# Substitutions in a minibinder against a Methanoculleus SHSP domain-containing protein

The target was an SHSP domain-containing protein from Methanoculleus.

Target sequence: MEQKEFSCPFRKAFGPEMCGMHRRLHEMIAAPGQRMISVVRGAGIPVDIRDLEDEVAVVADLPGVASGDVTIRLTGPMALRITVRQREEEREGYAVRERLSGEMTRVVNLPAEVTDEGAAAALRNGVLAVRLRKVLEEQGVEIPVREG

Starting binder sequence: SRAEYLERRFQEAMQDLKDVLKDFENKFEKLYKAAGKITIKELKELMRDARRKMRKLEKKYKKLSPAQLQNMLLVIASFDEMMEAMLRKLKAQ

Backbone model:
Amino acid sequence: MEQKEFSCPFRKAFGPEMCGMHRRLHEMIAAPGQRMISVVRGAGIPVDIRDLEDEVAVVADLPGVASGDVTIRLTGPMALRITVRQREEEREGYAVRERLSGEMTRVVNLPAEVTDEGAAAALRNGVLAVRLRKVLEEQGVEIPVREG
Amino acid sequence: SRAEYLERRFQEAMQDLKDVLKDFENKFEKLYKAAGKITIKELKELMRDARRKMRKLEKKYKKLSPAQLQNMLLVIASFDEMMEAMLRKLKAQ
């Protein structure tokens, strides 16, 4: 089967690193029959999302995960990606194996637009808590209205 | 079968995402060819357009399996990440 040469229109404007991201995105789209095990595992991460007045709070259960193995990224104004980097050891003799383990990726859709300014994240007792500030609609200088 | 339906639906979702990406590429190429550069305002408009289209796809494909939905959302998140990286590089110039 013939493979097309990948063409990246972004190289001149943004450099070769951008072309790497671009190619990976095309690869992710083109291989829908190859399920990423980390994403299947991540779908099992329990997540609560609270839509509060000035912030969005996300709580996720990550039992047994060290804080150094967790990465949290805002990938857009309404999307949070949680990545757990653990190697899964092969073991013999499982009669039952239900625990979430290994590399996991979970994407969380947020109910409001957020910013990473002032964002906070903590992992305690296997519970990840993330607080993200909402984007304020009126951030400009208020123009006083005076009586005429 | 339901499994066959969900798989066809997922393939449709991936094709629709590919179409959004190709549209973004084409619009970028048109702007960049015309001026040899792209402005921050122009890039933000392209990003807004792509995000709007991806949000419509999220609504259109709500009834996928949990794993399929996570795959679709990961593609969308990766697309967002690439666009944000473009914006950061442009602002740093």
């Amino acid at each position: 089967m013939e493979q097309k040469e990948f063409s990246c229109p972004f190289r001149k404007a943004f450099g070769p690193e951008m072309c790497g991201m671009h190619r990976r995105l095309h690869e992710m789209i083109a291989a829908p029959g190859q399920r990423m095990i980390s994403v299947v595992r991540g779908a099992g991460i329990p997540v609560d999302i609270r839509d509060l007045e000035d912030e969005v709070a996300v709580v996720a259960d990550l039992p047994g995960v060290a804080s150094g193995d967790v990465t949290i990224r805002l990938t857009g104004p309404m999307a949070l990606r949680i990545t757990v980097r653990q190697r899964e050891e092969e073991r013999e003799g499982y009669a039952v194996r239900e625990r979430l383990s290994g590399e996991m990726t979970r994407v969380v859709n947020l109910p409001a637009e957020v910013t990473d300014e002032g964002a906070a994240a903590a992992l305690r007792n296997g519970v990840l808590a993330v607080r993200l500030r909402k984007v304020l609609e009126e951030q400009g200088v208020e123009i006083p209205v005076r009586e005429g | 079968s339901r499994a066959e339906y969900l798989e066809r639906r997922f393939q449709e979702a991936m094709q629709d995402l590919k179409d959004v990406l190709k549209d973004f590429e084409n619009k970028f190429e048109k702007l960049y060819k015309a001026a040899g550069k792209i402005t921050i305002k122009e890039l933000k408009e392209l990003m807004r357009d792509a995000r709007r289209k991806m949000r419509k796809l999220e609504k259109k494909y709500k009834k996928l399996s949990p794993a399929q939905l996570q795959n679709m959302l990961l593609v969308i998140a990766s697309f967002d990440e690439m666009m944000e990286a473009m914006l950061r590089k442009l602002k740093a110039q």

All structures and binding effects described here were predicted, and none was measured experimentally.

## Step 1: F24H, Y32L, R51K and E81K

In the starting binder, F24 touched target F10, Y32 touched target K12 and A13, and R51 met target P77. Binder E81 formed salt bridges with R73 and R81 on the target's strands. For predicted binding, the four substitutions were detrimental, and they were discarded. The binder shifted, and these contacts faded or vanished. Lysine facing the target's arginines was a plausible cause, although its effect was not isolated.

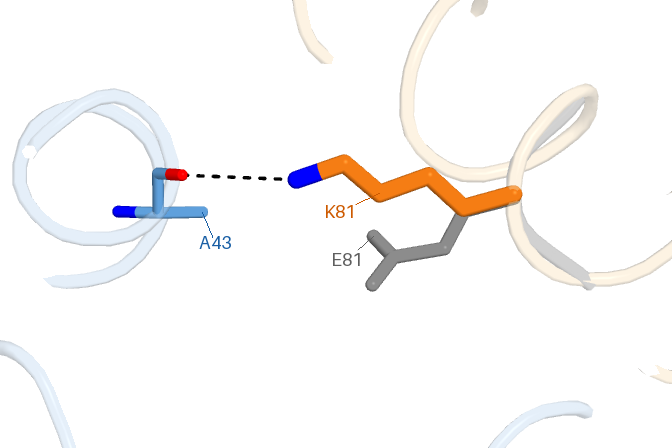
E81K and target A43, with the old binder overlaid on the new pose (old side chain gray, new orange, target blue). Each close-up shows one of several predicted models, with close polar atoms joined by dashes; the description keeps to bonds found in a majority of the models.

## Step 2: K18H

K18, in the binder's first helix, rested against target I29. The change to histidine did not appreciably alter predicted affinity and was not kept. H18 only grazed target H26 and I29, suggesting that the lysine's contact had contributed little.

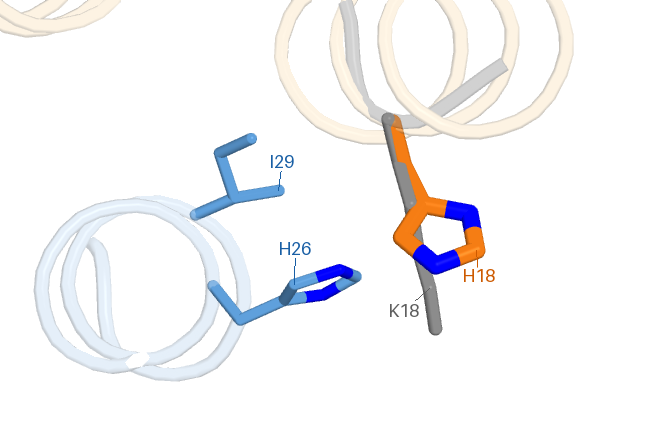
K18H beside target H26 and I29.

## Step 3: E58A, N71Q, L74N and D80E

Binder E58 hydrogen-bonded to target N109. On the binder's third helix, N71 brushed target V39, L74 lay against target M28 and V107, and D80 met target G76. Introduced together, the substitutions were neutral for modelled binding and were set aside. A58 lost its hydrogen bond, while N74 preserved the packing and added a bond to target R81, possibly in compensation.

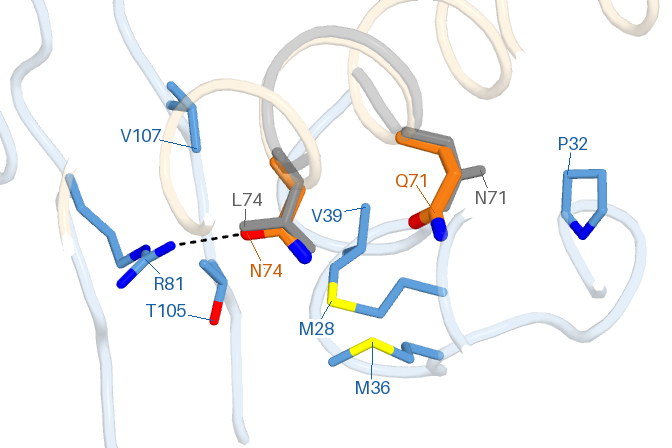
L74N and N71Q with target M28, V39, R81 and V107.

## Step 4: F24I, A77L, F79K and K89P

Binder F24, A77, F79 and K89 contacted target F10, T75, L25 and F14, respectively. Against the working design, this variant was predicted to lose heavily on binding and was rejected. It could not be placed reliably on the target. A charge beside target L25 and a proline within the binder's third helix were both plausible liabilities.

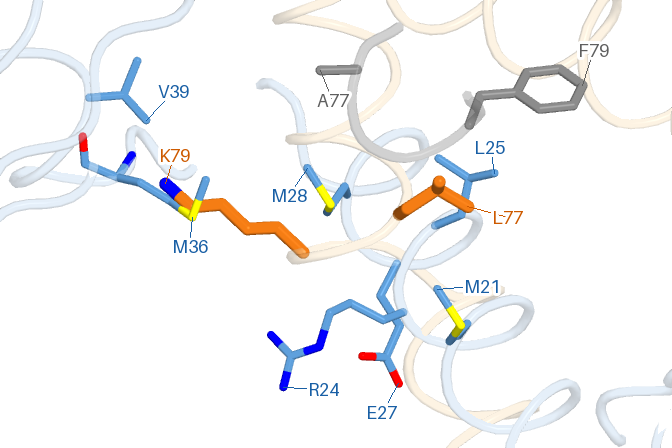
A77L and F79K overlaid on the earlier pose, near target M21, L25 and M28.

## Step 5: K89R

Binder K89, late in the third helix, lay against target F14. Compared with the working design, the binder carrying K89R showed essentially no change in computed affinity, so lysine stayed. Arginine added a hydrogen bond to the backbone of target F14 and a salt bridge with target E17, while binder E7 lost its bridge to target R35. The new polar contacts may have done little more than repay the cost of displacing water.

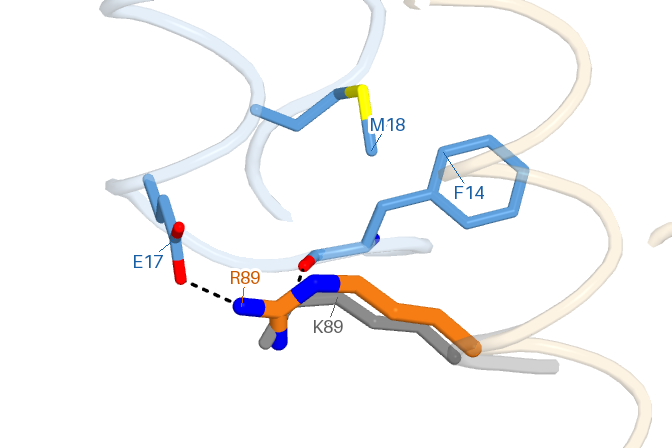
K89R with target F14, E17 and M18.

## Step 6: L31A, N71K, L74D and D80E

Binder L31 had no persistent target contact, N71 grazed target V39, L74 touched target M28 and V107, and D80 met target G76. The substitutions were expected to leave affinity roughly intact and were not adopted. D74 retained only a light touch on target M28, and E80 disengaged, suggesting that neither original contact was essential.

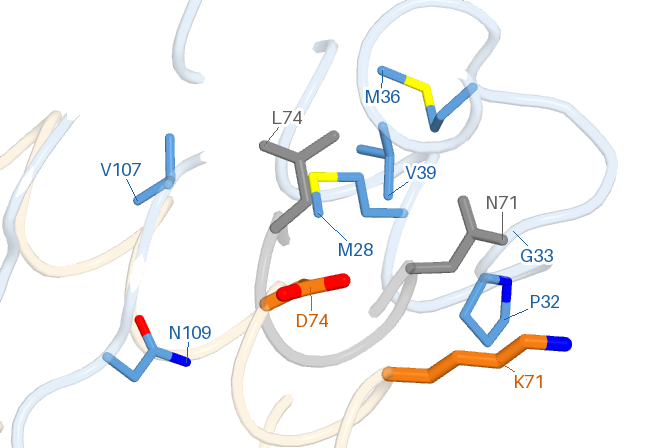
L74D and N71K with target M28, P32, G33 and V107.

## Step 7: F79D

Binder F79, in the middle of the third helix, leaned on L25 in a target helix. As far as predicted binding went, aspartate was severely detrimental, and phenylalanine was retained. No dependable complex emerged. A short, charged side chain probably could not replace the ring at this nonpolar site, and may also have destabilized the binder's fold.

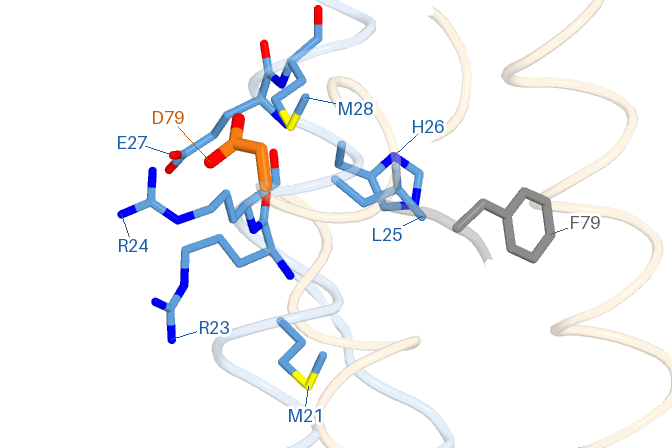
F79D overlaid on the earlier pose, near target M21, L25 and M28.

## Step 8: F28Y, E58N, F79W and E81D

Binder F28 sat among target P9, F10, A13 and F14. E58 bonded to target N109, F79 touched target L25, and E81 paired with target R73 and R81. Together, the changes hardly altered modelled affinity and were not carried forward. Y28 lost target A13 and N58 loosened, but W79 still met target L25 and D81 still bridged to target R81. Conserving aromatic and acidic character probably explained the tolerance.

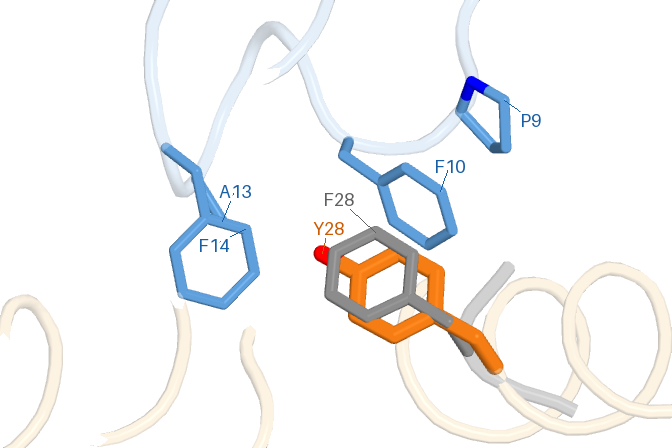
F28Y among target P9, F10, A13 and F14.

## Step 9: F24M

The ring of binder F24 contacted F10 in a target loop. Introducing methionine was a neutral change for predicted binding, and the working design stood. M24 made no lasting target contact, so the ring pairing appeared dispensable, though contacts gained elsewhere may have masked its loss.

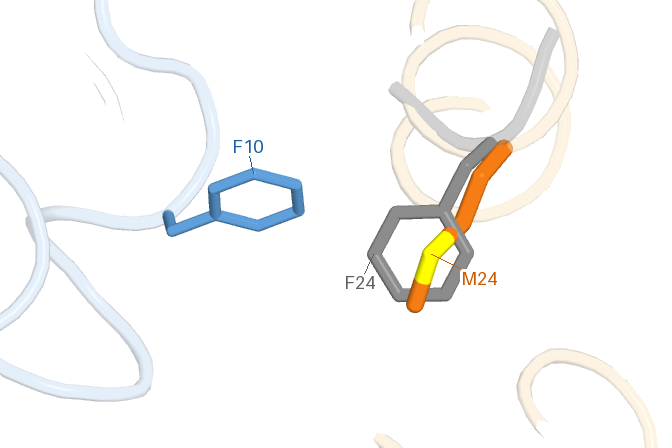
F24M beside target F10.

## Step 10: K18Y, E25T, Q70G and M82L

Binder K18 touched target I29, E25 hydrogen-bonded to target H22 and H26, and Q70 bonded to the backbone of target V107. Binder M82 nestled among target F10, M21, H22 and L25. The variant likely tied with the working design on predicted binding and was dropped. The pose shifted and those hydrogen bonds disappeared. Packing of Y18 against target K4 and H26, and of L82 against target M18, M21 and H22, may have compensated.

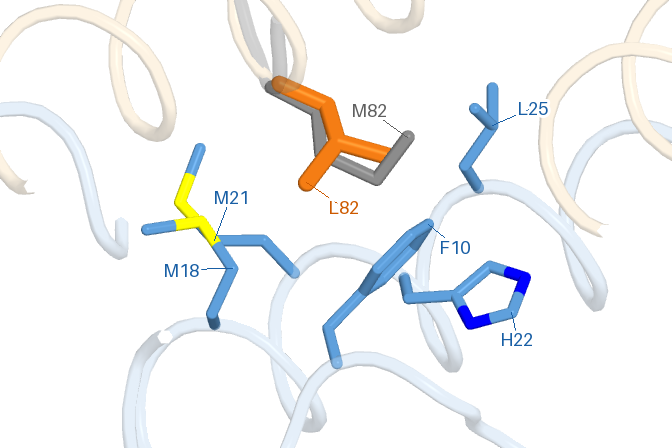
M82L with target M18, M21, H22 and L25, the old binder overlaid on the new pose.

## Step 11: N71Y

Binder N71, early in the third helix, made only glancing contact with target V39. Compared with the working design, the binder carrying N71Y showed a gain in predicted affinity and became the new working design. Tyrosine lay against target M28, P32, R35, M36 and V39 and hydrogen-bonded to the M28 backbone. Its ring apparently filled a largely nonpolar site that asparagine, glutamine and lysine had only skimmed.

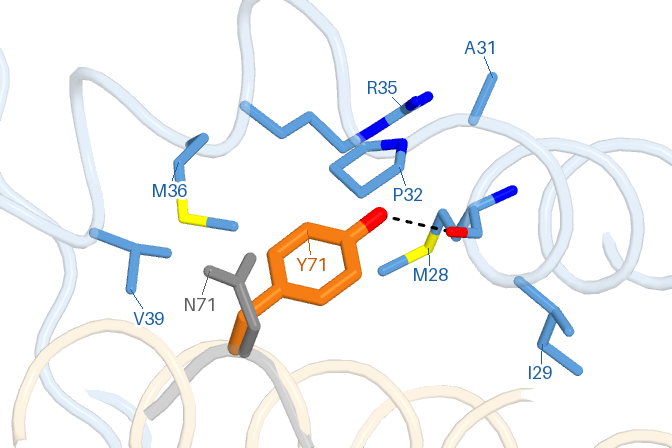
N71Y among target M28, P32, R35, M36 and V39.

## Step 12: L17V, E25K, R51S and L74Q

Binder L17 brushed target I29, E25 bonded to target H22 and H26, R51 met target P77, and L74 touched target M28 and V107. These substitutions were expected to leave affinity about the same and were not kept. K25 hydrogen-bonded instead to the backbone of target S7, S51 disengaged, and Q74 bonded to target R81 and T105. Gains and losses seemingly balanced.

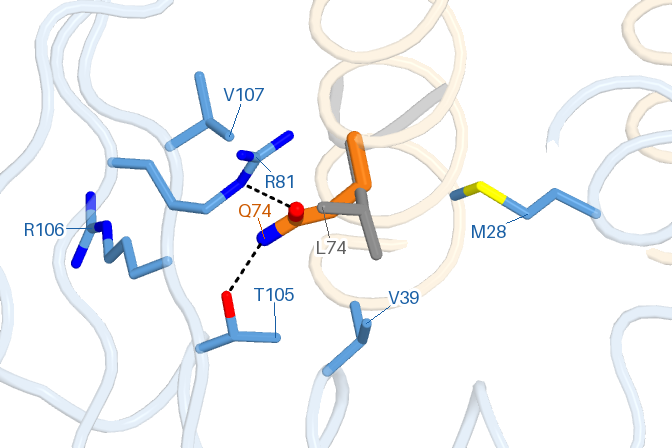
L74Q with target R81, T105 and V107.

## Step 13: K18H, V20L, E58K and A67G

In the working design, K18 grazed target I29, V20 had no stable target contact, E58 bonded to target N109, and A67 rested on target V40. For computed binding, the set was beneficial, and all four substitutions joined N71Y in the working design. K58 both bonded to and lay against target N109, G67 lightly touched target M36, V39, V40 and A43, and binder L74 reached target R35. Glycine may have allowed a closer approach, but no single substitution could be credited, and K18H alone had earlier been neutral.

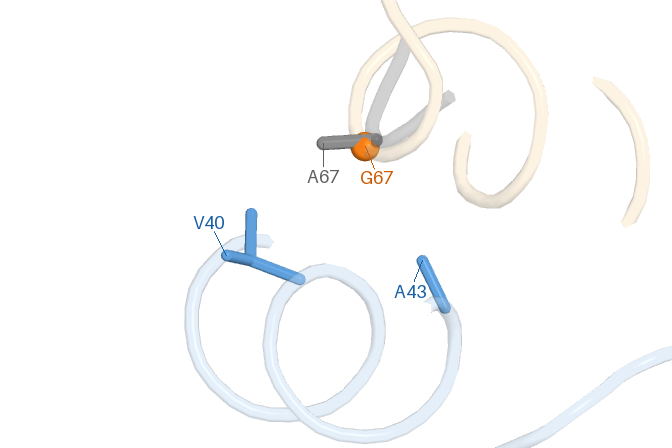
A67G beside target V40 and A43.

## Step 14: F10I, E25S, F28Y and I38V

Binder F10 lay against target P32 and M36, and E25 engaged target P9, F10, H22 and H26. Binder F28 touched target P9, F10, A13 and F14, while I38, in a binder loop, grazed target F14. Introduced together, the substitutions were a setback for predicted binding and were rejected. I10 and V38 lost contact, S25 kept only its bond to target H22, and Y28 lost target A13. Since other variants had tolerated F28Y and changes at position 25, losing the ring at position 10 was a reasonable but unproven explanation.

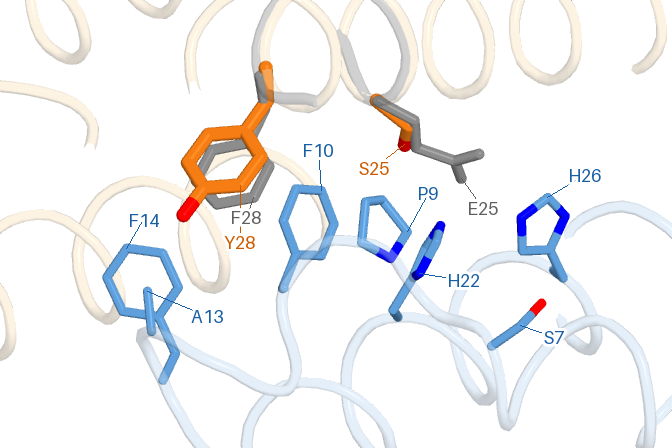
F28Y and E25S with target P9, F10, A13, F14, H22 and H26.

## Step 15: L74W

Binder L74 now contacted target M28, R35, V39 and V107. Against the working design, L74W likely lost on modelled binding, so leucine remained. Tryptophan additionally reached target R81 and T105, but target T75 lost both its contact with binder A77 and its backbone hydrogen bond with binder E81. Because smaller polar residues had been tolerated here, the bulky ring probably wedged the helix away from the strand.

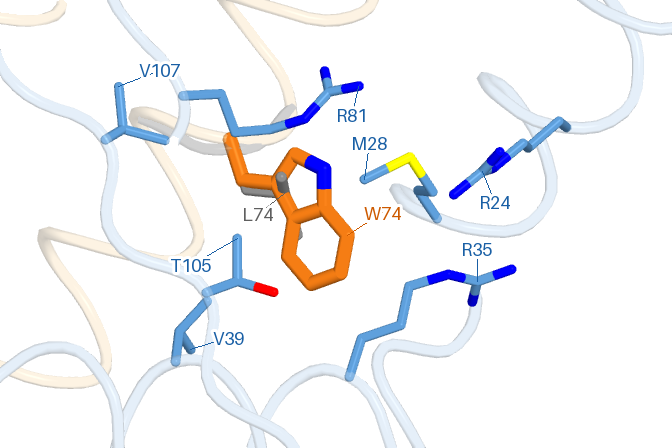
L74W among target M28, R35, V39, R81, T105 and V107.

## Step 16: M14F, Y71F, E81K and K89R

Binder M14 touched target I29, Y71 bonded to the backbone of target M28, E81 engaged target R73, T75 and R81, and K89 met target F14 and E17. Relative to the working design, the variant showed a large loss of predicted affinity and was discarded. F71, lacking the hydroxyl, retained only target P32 and M36, while K81 lost the salt bridges and backbone bond. Both variants containing E81K had thus fared poorly, consistent with charge repulsion, although Y71F may have contributed.

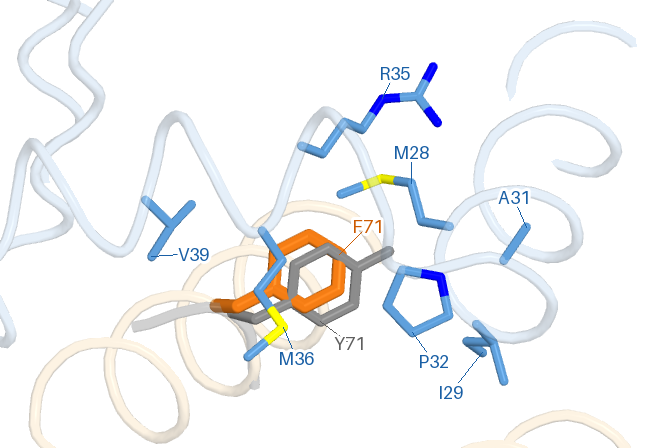
Y71F with target M28, P32, R35, M36 and V39.

## The final design and what the predictions favored

The best design came from step 13, carried K18H, V20L, E58K, A67G and N71Y, and was predicted to bind far better than the starting binder.

Final sequence: SRAEYLERRFQEAMQDLHDLLKDFENKFEKLYKAAGKITIKELKELMRDARRKMRKLKKKYKKLSPGQLQYMLLVIASFDEMMEAMLRKLKAQ

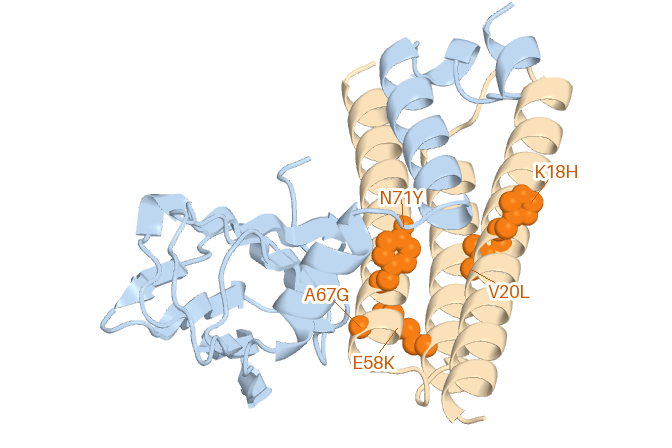
The final complex, with the target pale blue, the binder pale orange and the substituted side chains as orange spheres.

The modelled interface rested mainly on the binder's first and third helices. The predictions favored tyrosine at binder position 71, combining packing between target M28 and V39 with a backbone hydrogen bond, and an aromatic residue at 79, against target L25. Less directly, they favored an acid at 81, facing target R73 and R81, and phenylalanine at 10, against target P32 and M36. Binder F28, M82 and M86 covered the nonpolar surface around target F10, F14, M18 and M21, though none was tested alone. Binder H18, L20, K58 and G67 were favored as a group.

The predictions disfavored a charge at binder position 79, tryptophan at 74 and, on evidence from combined substitutions, lysine at 81. Additional polar contacts at 74 or 89 brought no evident gain.